Q: The target is a PepSY domain-containing protein from unclassified Candidatus Bathyarchaeota: MTQKSLADSVERERSQAEAGAREFIKQKHSRVERIFLRTVYRERNTWVLHGEVQFKRAYFFGAERSFRLQINPETGEVASYEEHAVSRRNEVK

The starting antibody Fv, numbered sequentially along each chain, is: VH: EVQLVESGGGLVQPGGSLRLSCATSGYTFDIYSMHWVRQAPGKGLEWVASINPKYDVPNYNQRFKGRFTISLDKSKRTAYLQMNSLRAEDTAVYYCASKTKYGLDYWGQGTLVTVSS VL: DIQMTQSPSSLSASVGDRVTITCRASQSLIGLLRRPVHWYQQKPGKAPKVLISYVSRLQSGVPSRFSGSGSGTDFTLTISSLQPEDFATYYCQHNYFNRLTFGQGTKVEIK

A model of the two together, with the target as the first chain:
């Protein structure tokens, strides 16, 4: 396996992890509007994904949540999932 | 020992609905994902759906999008497959199976669904 | 999604023969640290049974005459010396994360 071939394979695996995370979040929540994947990296034998999910016509102030998700690349299973409300911050200055 | 027993198969007319059950014993719902796999008469295996028991998150073969729903009742140690808008091509033996790190390692005996006028 | 194409669809063989079944993935699986390609055996009227996990890992209780190999797009199941109890249908299977895909199966019949 060449170095270019390995890099291509890692990128394919990353894309698979991203797709898996998006599917998991869409299935866990109703009315998902958008999913932002902010940070995606490999840690040992798992993919770690951080991001935010926004909801359609959600009447929650802040209408989005942040998440951290880990996927086992061998099985495609979500090994962990954490989700937090995104607090409205004072954006002055 | 893990045991999986399917039930709820039978004869149904096209456009009809049917709910399959997979009763489990020895199954730890927090560890192993539950899968439905079907096999039409004389044909190969086809994966239908799975559910992550820890987070209750389903996944579907896109061929069945919108028609089939997988779910769990942990208190009854039972998984379900709700099948709607059934068609003749849905005629098959439906297996429930449990996925371990070695693949679909535990299987039930299957239940036959026949969709015919 | 990744599709798995098996060949042959069926074969006839005698006890003692070496049998090779192949499975081709629609996309290369090179670079996955572990390749979730599994092989199953199914006998008439029975549920399938896992023989080999992750391309080449032989499951407990499976005879050593079974072996698996492959990389990239091409994977094989080999039975080094076919026995009477090995006449069955064999399936390869790949996980694409939470979605599973089976090959169409290979029926091994007695000649």
């Amino acid at each position: 396996m060449t170095q270019k071939s390995l890099a291509d394979s890692v990128e394919r695996e990353r894309s698979q992890a991203e797709a898996g995370a998006r599917e998991f979040i869409k299935q866990k929540h109703s009315r998902v509007e958008r999913i932002f994947l902010r940070t995606v990296y490999r840690e040992r034998n798992t993919w770690v994904l951080h991001g935010e999910v926004q909801f359609k016509r959600a009447y929650f102030f802040g209408a989005e949540r942040s998440f951290r998700l880990q996927i086992n690349p061998e099985t495609g299973e979500v090994a962990s999932y954490e989700e937090h409300a995104v607090s409205r911050r004072n954006e002055v200055k | 020992e893990v045991q999986l027993v399917e039930s709820g198969g039978g004869l149904v007319q096209p456009g009809g609905s049917l709910r399959l059950s997979c009763a489990t014993s020895g199954y730890t719902f927090d560890i192993y994902s539950m899968h439905w796999v079907r096999q039409a008469p004389g044909k190969g295996l086809e994966w239908v759906a799975s559910i992550n028991p820890k987070y209750d998150v389903p996944n579907y073969n896109q061929r069945f999008k919108g028609r089939f729903t997988i779910s769990l009742d942990k208190s009854k140690r039972t998984a379900y497959l709700q099948m709607n808008s059934l068609r003749a091509e849905d005629t098959a033996v439906y297996y429930c199976a449990s996925k371990t790190k070695y693949g679909l390692d535990y299987w039930g005996q299957g239940t036959l669904v026949t969709v015919s006028s | 999604d990744i599709q798995m194409t098996q060949s042959p669809s069926s074969l006839s063989a005698s006890v003692g023969d070496r049998v090779t079944i192949t499975c081709r993935a629609s996309q290369s699986l090179i670079g996955l640290l572990r390749r979730p390609v599994h092989w199953y055996q199914q006998k008439p009227g029975k549920a399938p049974k896992v023989l080999i996990s992750y391309v080449s890992r032989l499951q407990s209780g499976v005879p050593s005459r079974f072996s698996g190999s492959g990389s990239g797009t091409d994977f094989t199941l080999t039975i080094s010396s076919l026995q009477p109890e090995d006449f069955a249908t064999y399936y390869c299977q790949h996980n694409y994360f939470n979605r599973l895909t089976f090959g169409q199966g290979t029926k091994v019949e007695i000649k």

A: All structures and binding outcomes here are computed predictions, untested by experiment.

Q: What does heavy-chain Ser33Gly + Asn59Asp do?

A: Predicted affinity decreases, so the starting design remains the reference. There, Ser33 in CDR-H1 hydrogen-bonds to target Glu77, and Asn59 in CDR-H2 grazes target Glu23. The variant cannot be placed reliably. Losing the hydroxyl or bringing two acids together could be responsible.

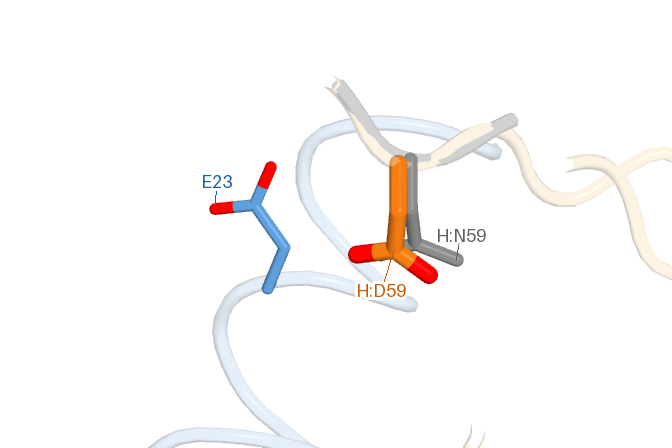
Heavy-chain Asn59Asp is overlaid on the reference pose near target Glu23, with the old side chain gray, the new one orange and the target blue. Here and below, any dashes link polar atoms that lie close in one sampled model; the text follows the consensus of the predictions, so the two can differ.

Q: And light-chain Ser28Tyr?

A: Predicted affinity is essentially unchanged, and the reference stands. This CDR-L1 serine has no lasting target contact, and tyrosine only brushes target Arg12.

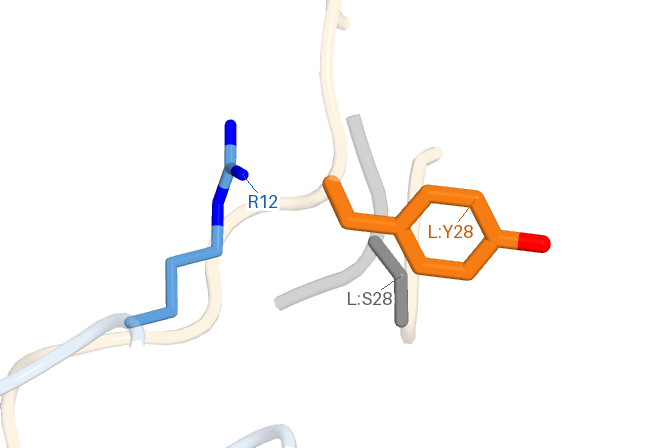
Light-chain Ser28Tyr is shown with target Arg12.

Q: What about heavy-chain Asn59Tyr?

A: The modelled interface improves, making this variant the reference. Tyrosine rests against target Glu23, which asparagine hardly reaches, and light-chain Arg99 gains contact with the same glutamate. The larger, uncharged side chain probably spans the gap better.

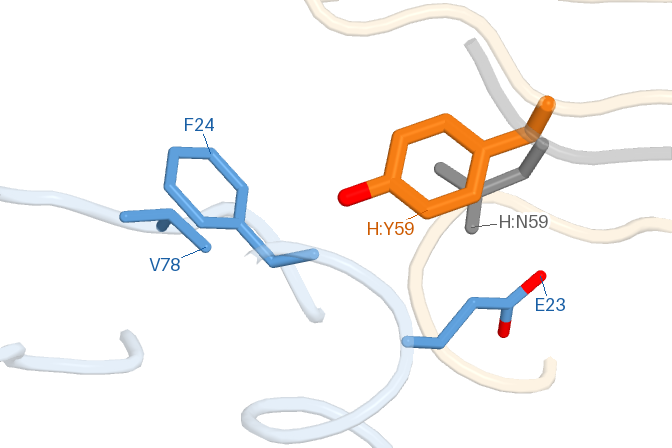
Heavy-chain Asn59Tyr is shown with target Glu23, Phe24 and Val78.

Q: How does light-chain Ser28Trp fare?

A: It comes out level in the prediction and is not kept. Serine now skims target Arg12, whereas tryptophan finds no steady partner. Elsewhere, light-chain Arg35 gains a salt bridge to target Glu74, while contacts with target Pro73 and Thr75 are lost.

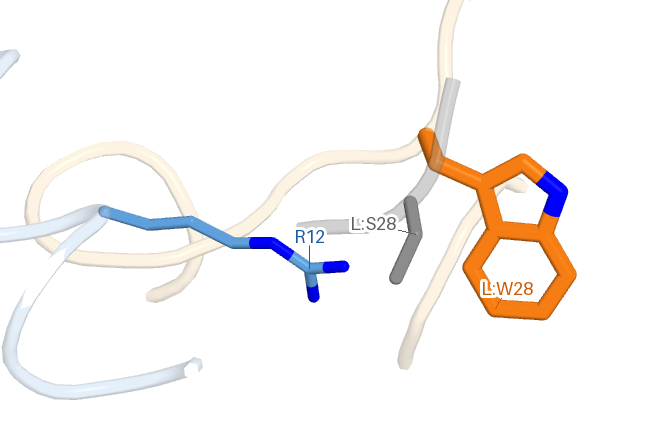
Light-chain Ser28Trp appears with target Arg12.

Q: What happens with heavy-chain Tyr59Asp?

A: Predicted affinity falls sharply, so tyrosine stays. The ring that lies against target Glu23 is gone, and no dependable pose emerges. Repulsion from that glutamate would fit both variants carrying Asp59.

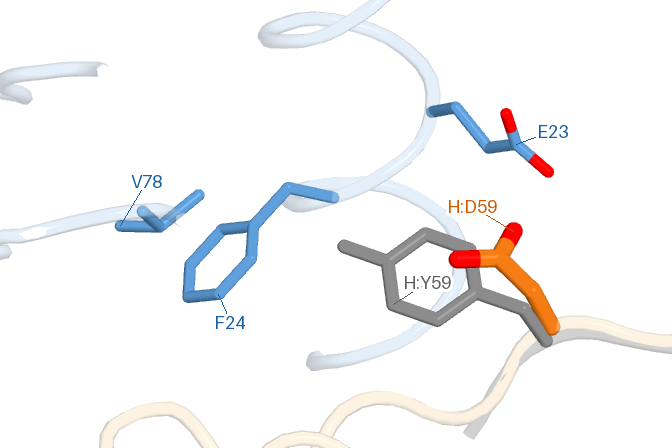
Heavy-chain Tyr59Asp is overlaid on the reference pose with target Glu23, Phe24 and Val78.

Q: And heavy-chain Lys54Phe + light-chain Leu33Trp?

A: This variant is a poorer predicted binder and is dropped. In CDR-H2, phenylalanine loses lysine's faint contact with target Ala79. In CDR-L1, tryptophan keeps leucine's contact with target Pro73 and adds packing and a backbone hydrogen bond to target Glu13, but light-chain Asn95 loses its bond to the backbone of target Thr75. Neither substitution can be blamed alone.

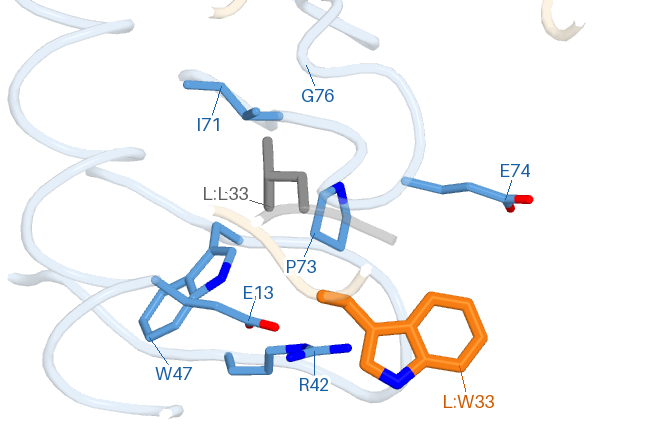
Light-chain Leu33Trp is shown with target residues including Glu13 and Pro73.

Q: What does heavy-chain Tyr55Val do?

A: Predicted affinity holds about steady, and the reference keeps tyrosine. Valine preserves this CDR-H2 position's packing against target Phe24 and Ser80, but loses both packing and a hydrogen bond with target Tyr81. Other contacts rearrange, and a new bond from heavy-chain Asn52 to the backbone of target Val78 may help compensate.

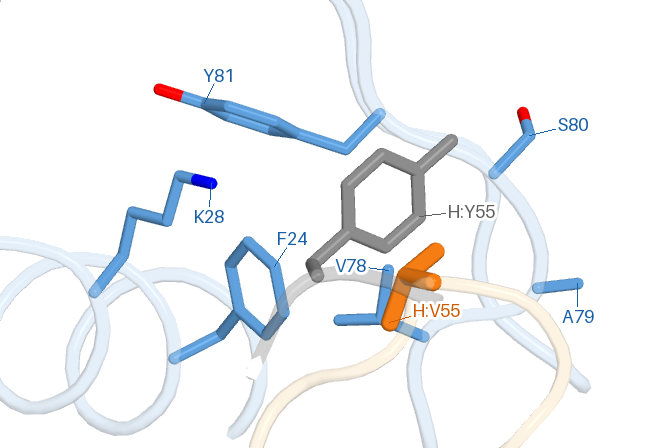
Heavy-chain Tyr55Val appears with target Phe24, Ser80 and Tyr81.

Q: What about light-chain Pro36Gln + Asn98Tyr?

A: Predicted affinity rises, and both substitutions enter the reference. In CDR-L1, proline has no steady contact, while glutamine hydrogen-bonds to the backbone of target Glu74 and Thr75. In CDR-L3, asparagine only grazes target Gly76 and Glu77, while tyrosine packs against Glu77 and bonds to the backbone of target Val78. Light-chain Leu32 also gains contact with target Glu13. Longer polar side chains seem to suit this accessible backbone, though their separate contributions are unknown.

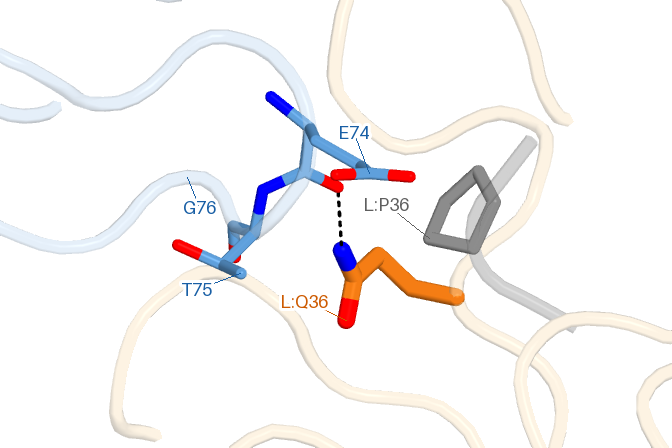
Light-chain Pro36Gln is shown with target Glu74, Thr75 and Gly76.

Q: How does light-chain Leu32Lys + Tyr98Lys compare?

A: It comes out far behind in the prediction and is discarded. Leu32 in CDR-L1 nestles among target Glu13, Gln16, Ala17 and Pro73; lysine instead pairs with target Glu74. Lys98 trades tyrosine's packing and hydrogen bond for a salt bridge to target Glu77, while heavy-chain Lys99 loses its own bridge there. The new charge pairs apparently cannot replace the close fit.

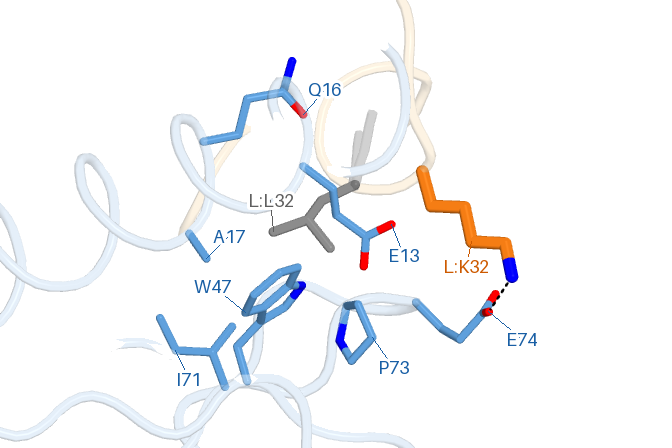
Light-chain Leu32Lys appears with target Glu13, Gln16, Ala17, Pro73 and Glu74.

Q: And light-chain Phe97Ala?

A: The modelled interface is about as good as before, so the reference stands. This CDR-L3 phenylalanine lies against target Gln16, Gly20 and Gly76. Alanine keeps only Gly76 but adds a backbone-to-backbone hydrogen bond with target Thr75. The pose shifts, perhaps making up for the missing ring.

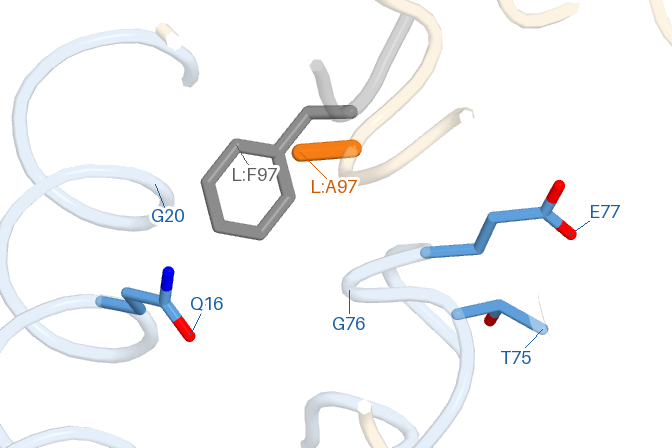
Light-chain Phe97Ala is shown with target Gln16, Gly20, Thr75 and Gly76.

Q: What comes of heavy-chain Tyr55Arg + light-chain Tyr96Ile?

A: Predicted affinity decreases greatly, and neither is kept. In the reference, Tyr55 engages target Phe24, Lys28, Ser80 and Tyr81, while Tyr96 in CDR-L3 only brushes target Ala19 and Glu23. Arginine may suit the aromatic patch poorly, but with two substitutions and no trustworthy pose, the cause is uncertain.

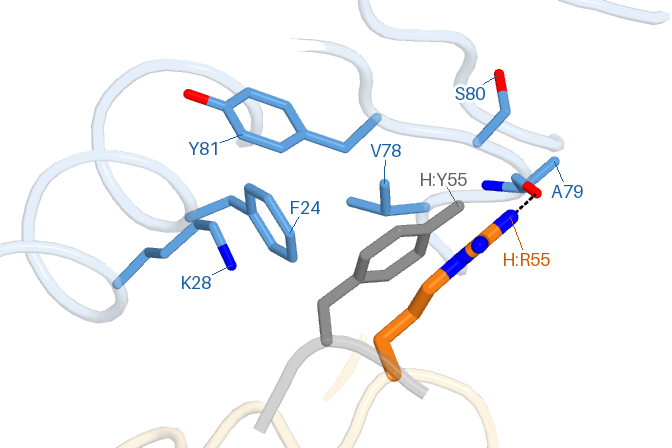
Heavy-chain Tyr55Arg appears with target Phe24, Lys28, Ser80 and Tyr81.

Q: What about light-chain Leu32Ser + Tyr98Met?

A: The modelled interface deteriorates severely, and the reference is retained. Serine keeps leucine's contacts with target Glu13 and Pro73 but loses Gln16 and Ala17. Methionine still touches target Glu77, without tyrosine's bond to Val78. Reduced bulk at one site and a missing hydroxyl at the other may both matter.

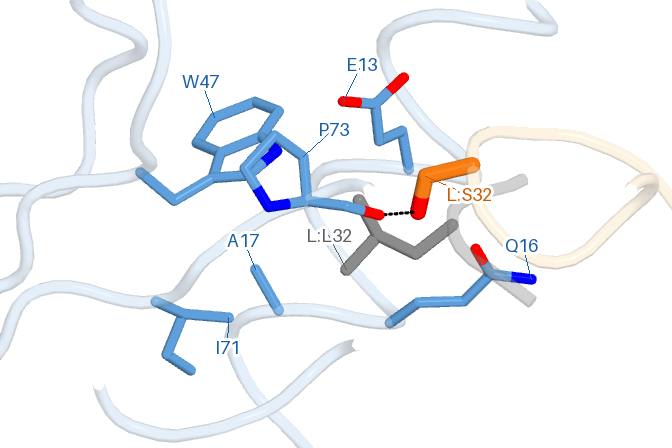
Light-chain Leu32Ser is shown with target Glu13, Gln16, Ala17 and Pro73.

Q: And light-chain Phe97Tyr?

A: It is a much poorer predicted binder, so phenylalanine stays. The ring still meets target Gly20 and Gly76, but packing against target Gln16 gives way to a hydrogen bond with its backbone. Burying a hydroxyl may be costly, though the contacts do not explain so large a loss.

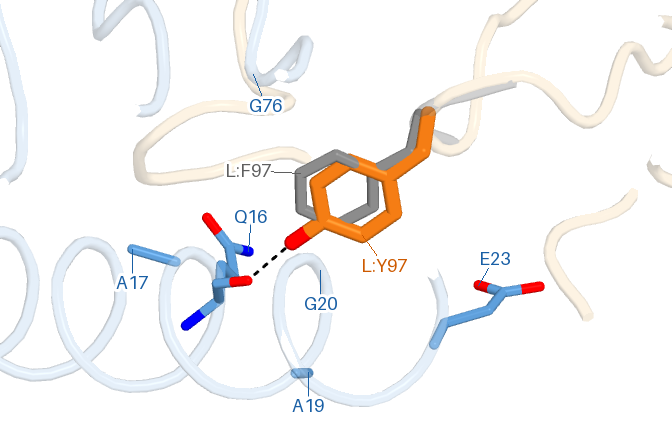
Light-chain Phe97Tyr appears with target Gln16, Gly20 and Gly76.

Q: How does heavy-chain Tyr55Ile fare?

A: Predicted affinity falls steeply, leaving the reference unchanged. The ring contacting target Phe24, Ser80 and Tyr81 is removed, and the variant has no reliable placement. Since the similar valine is tolerated in an earlier reference, ring loss alone is not a sufficient explanation.

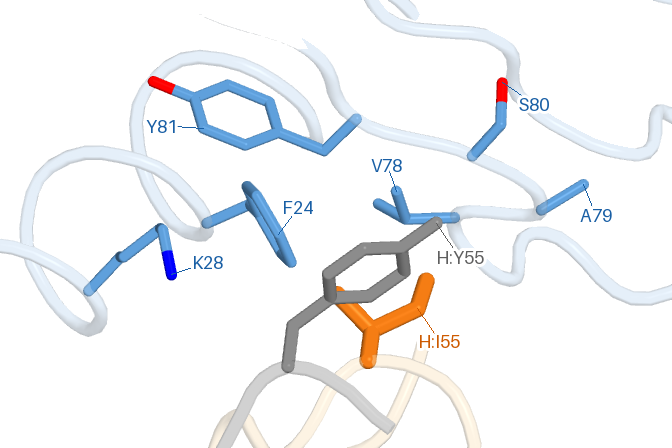
Heavy-chain Tyr55Ile is shown with target Phe24, Ser80 and Tyr81.

Q: What does light-chain Leu32Phe do?

A: Predicted affinity increases, and this variant becomes the reference. Phenylalanine keeps leucine's contacts with target Glu13, Gln16, Ala17 and Pro73 and also reaches target Trp47 and Ile71. It probably fills a hydrophobic pocket between helix and sheet more completely. Elsewhere, hydrogen bonds appear to target Glu74, Glu77 and Ala79, while one to Lys28 disappears.

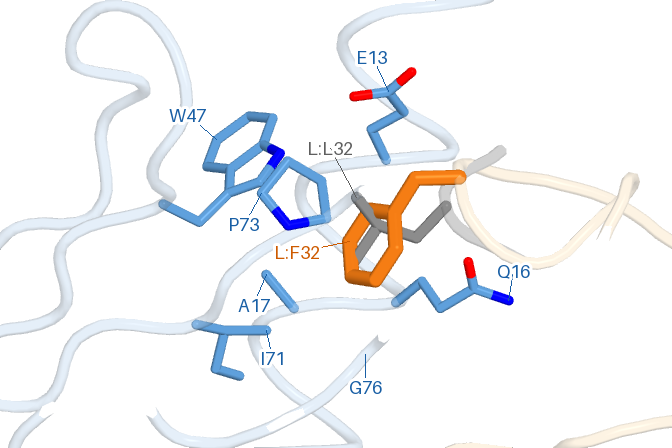
Light-chain Leu32Phe appears with target Glu13, Gln16, Ala17, Trp47, Ile71 and Pro73.

Q: And light-chain Phe32Tyr?

A: The variant comes out far behind in the prediction and is not kept. Tyrosine touches target Gln16, Pro73 and Gly76, losing phenylalanine's contacts with Glu13, Ala17, Trp47 and Ile71. The pocket seemingly cannot accommodate the hydroxyl, consistent with the losses in variants carrying lysine or serine here.

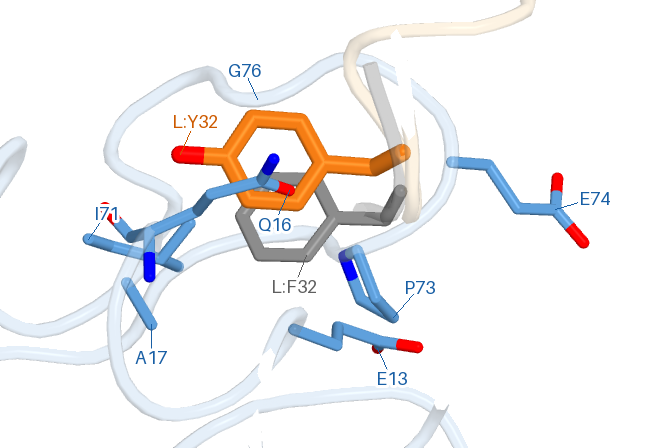
Light-chain Phe32Tyr is shown with target Glu13, Gln16, Ala17, Ile71, Pro73 and Gly76.

Q: Which design is best overall?

A: The one with heavy-chain Asn59Tyr and light-chain Leu32Phe + Pro36Gln + Asn98Tyr. It has a confidently modelled interface and is a far better predicted binder than the start: VH: EVQLVESGGGLVQPGGSLRLSCATSGYTFDIYSMHWVRQAPGKGLEWVASINPKYDVPYYNQRFKGRFTISLDKSKRTAYLQMNSLRAEDTAVYYCASKTKYGLDYWGQGTLVTVSS VL: DIQMTQSPSSLSASVGDRVTITCRASQSLIGFLRRQVHWYQQKPGKAPKVLISYVSRLQSGVPSRFSGSGSGTDFTLTISSLQPEDFATYYCQHNYFYRLTFGQGTKVEIK

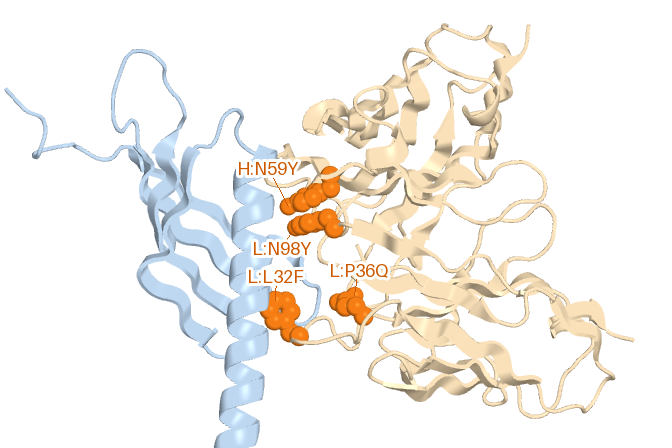
The final complex shows the target in pale blue and the binder in pale orange, with substituted side chains as orange spheres.

Q: What does this target want from a binder?

A: The predictions favor a nonpolar ring at light-chain 32, reaching target Trp47 and Ile71, and tyrosine at heavy-chain 59, against target Glu23. They also favor light-chain Gln36 and Tyr98, taken together, hydrogen-bonding to the target backbone at Glu74, Thr75 and Val78. Around these, heavy-chain Tyr55 and Val57 cover target Phe24, while heavy-chain Lys99 and light-chain Arg34, Arg57 and Arg99 pair with target glutamates.

The predictions disfavor aspartate at heavy-chain 59, isoleucine at heavy-chain 55, and tyrosine in place of phenylalanine at light-chain 32 or 97. Large rings at light-chain 28 bring no clear benefit, and new salt bridges appear to be a poor trade when they cost close packing.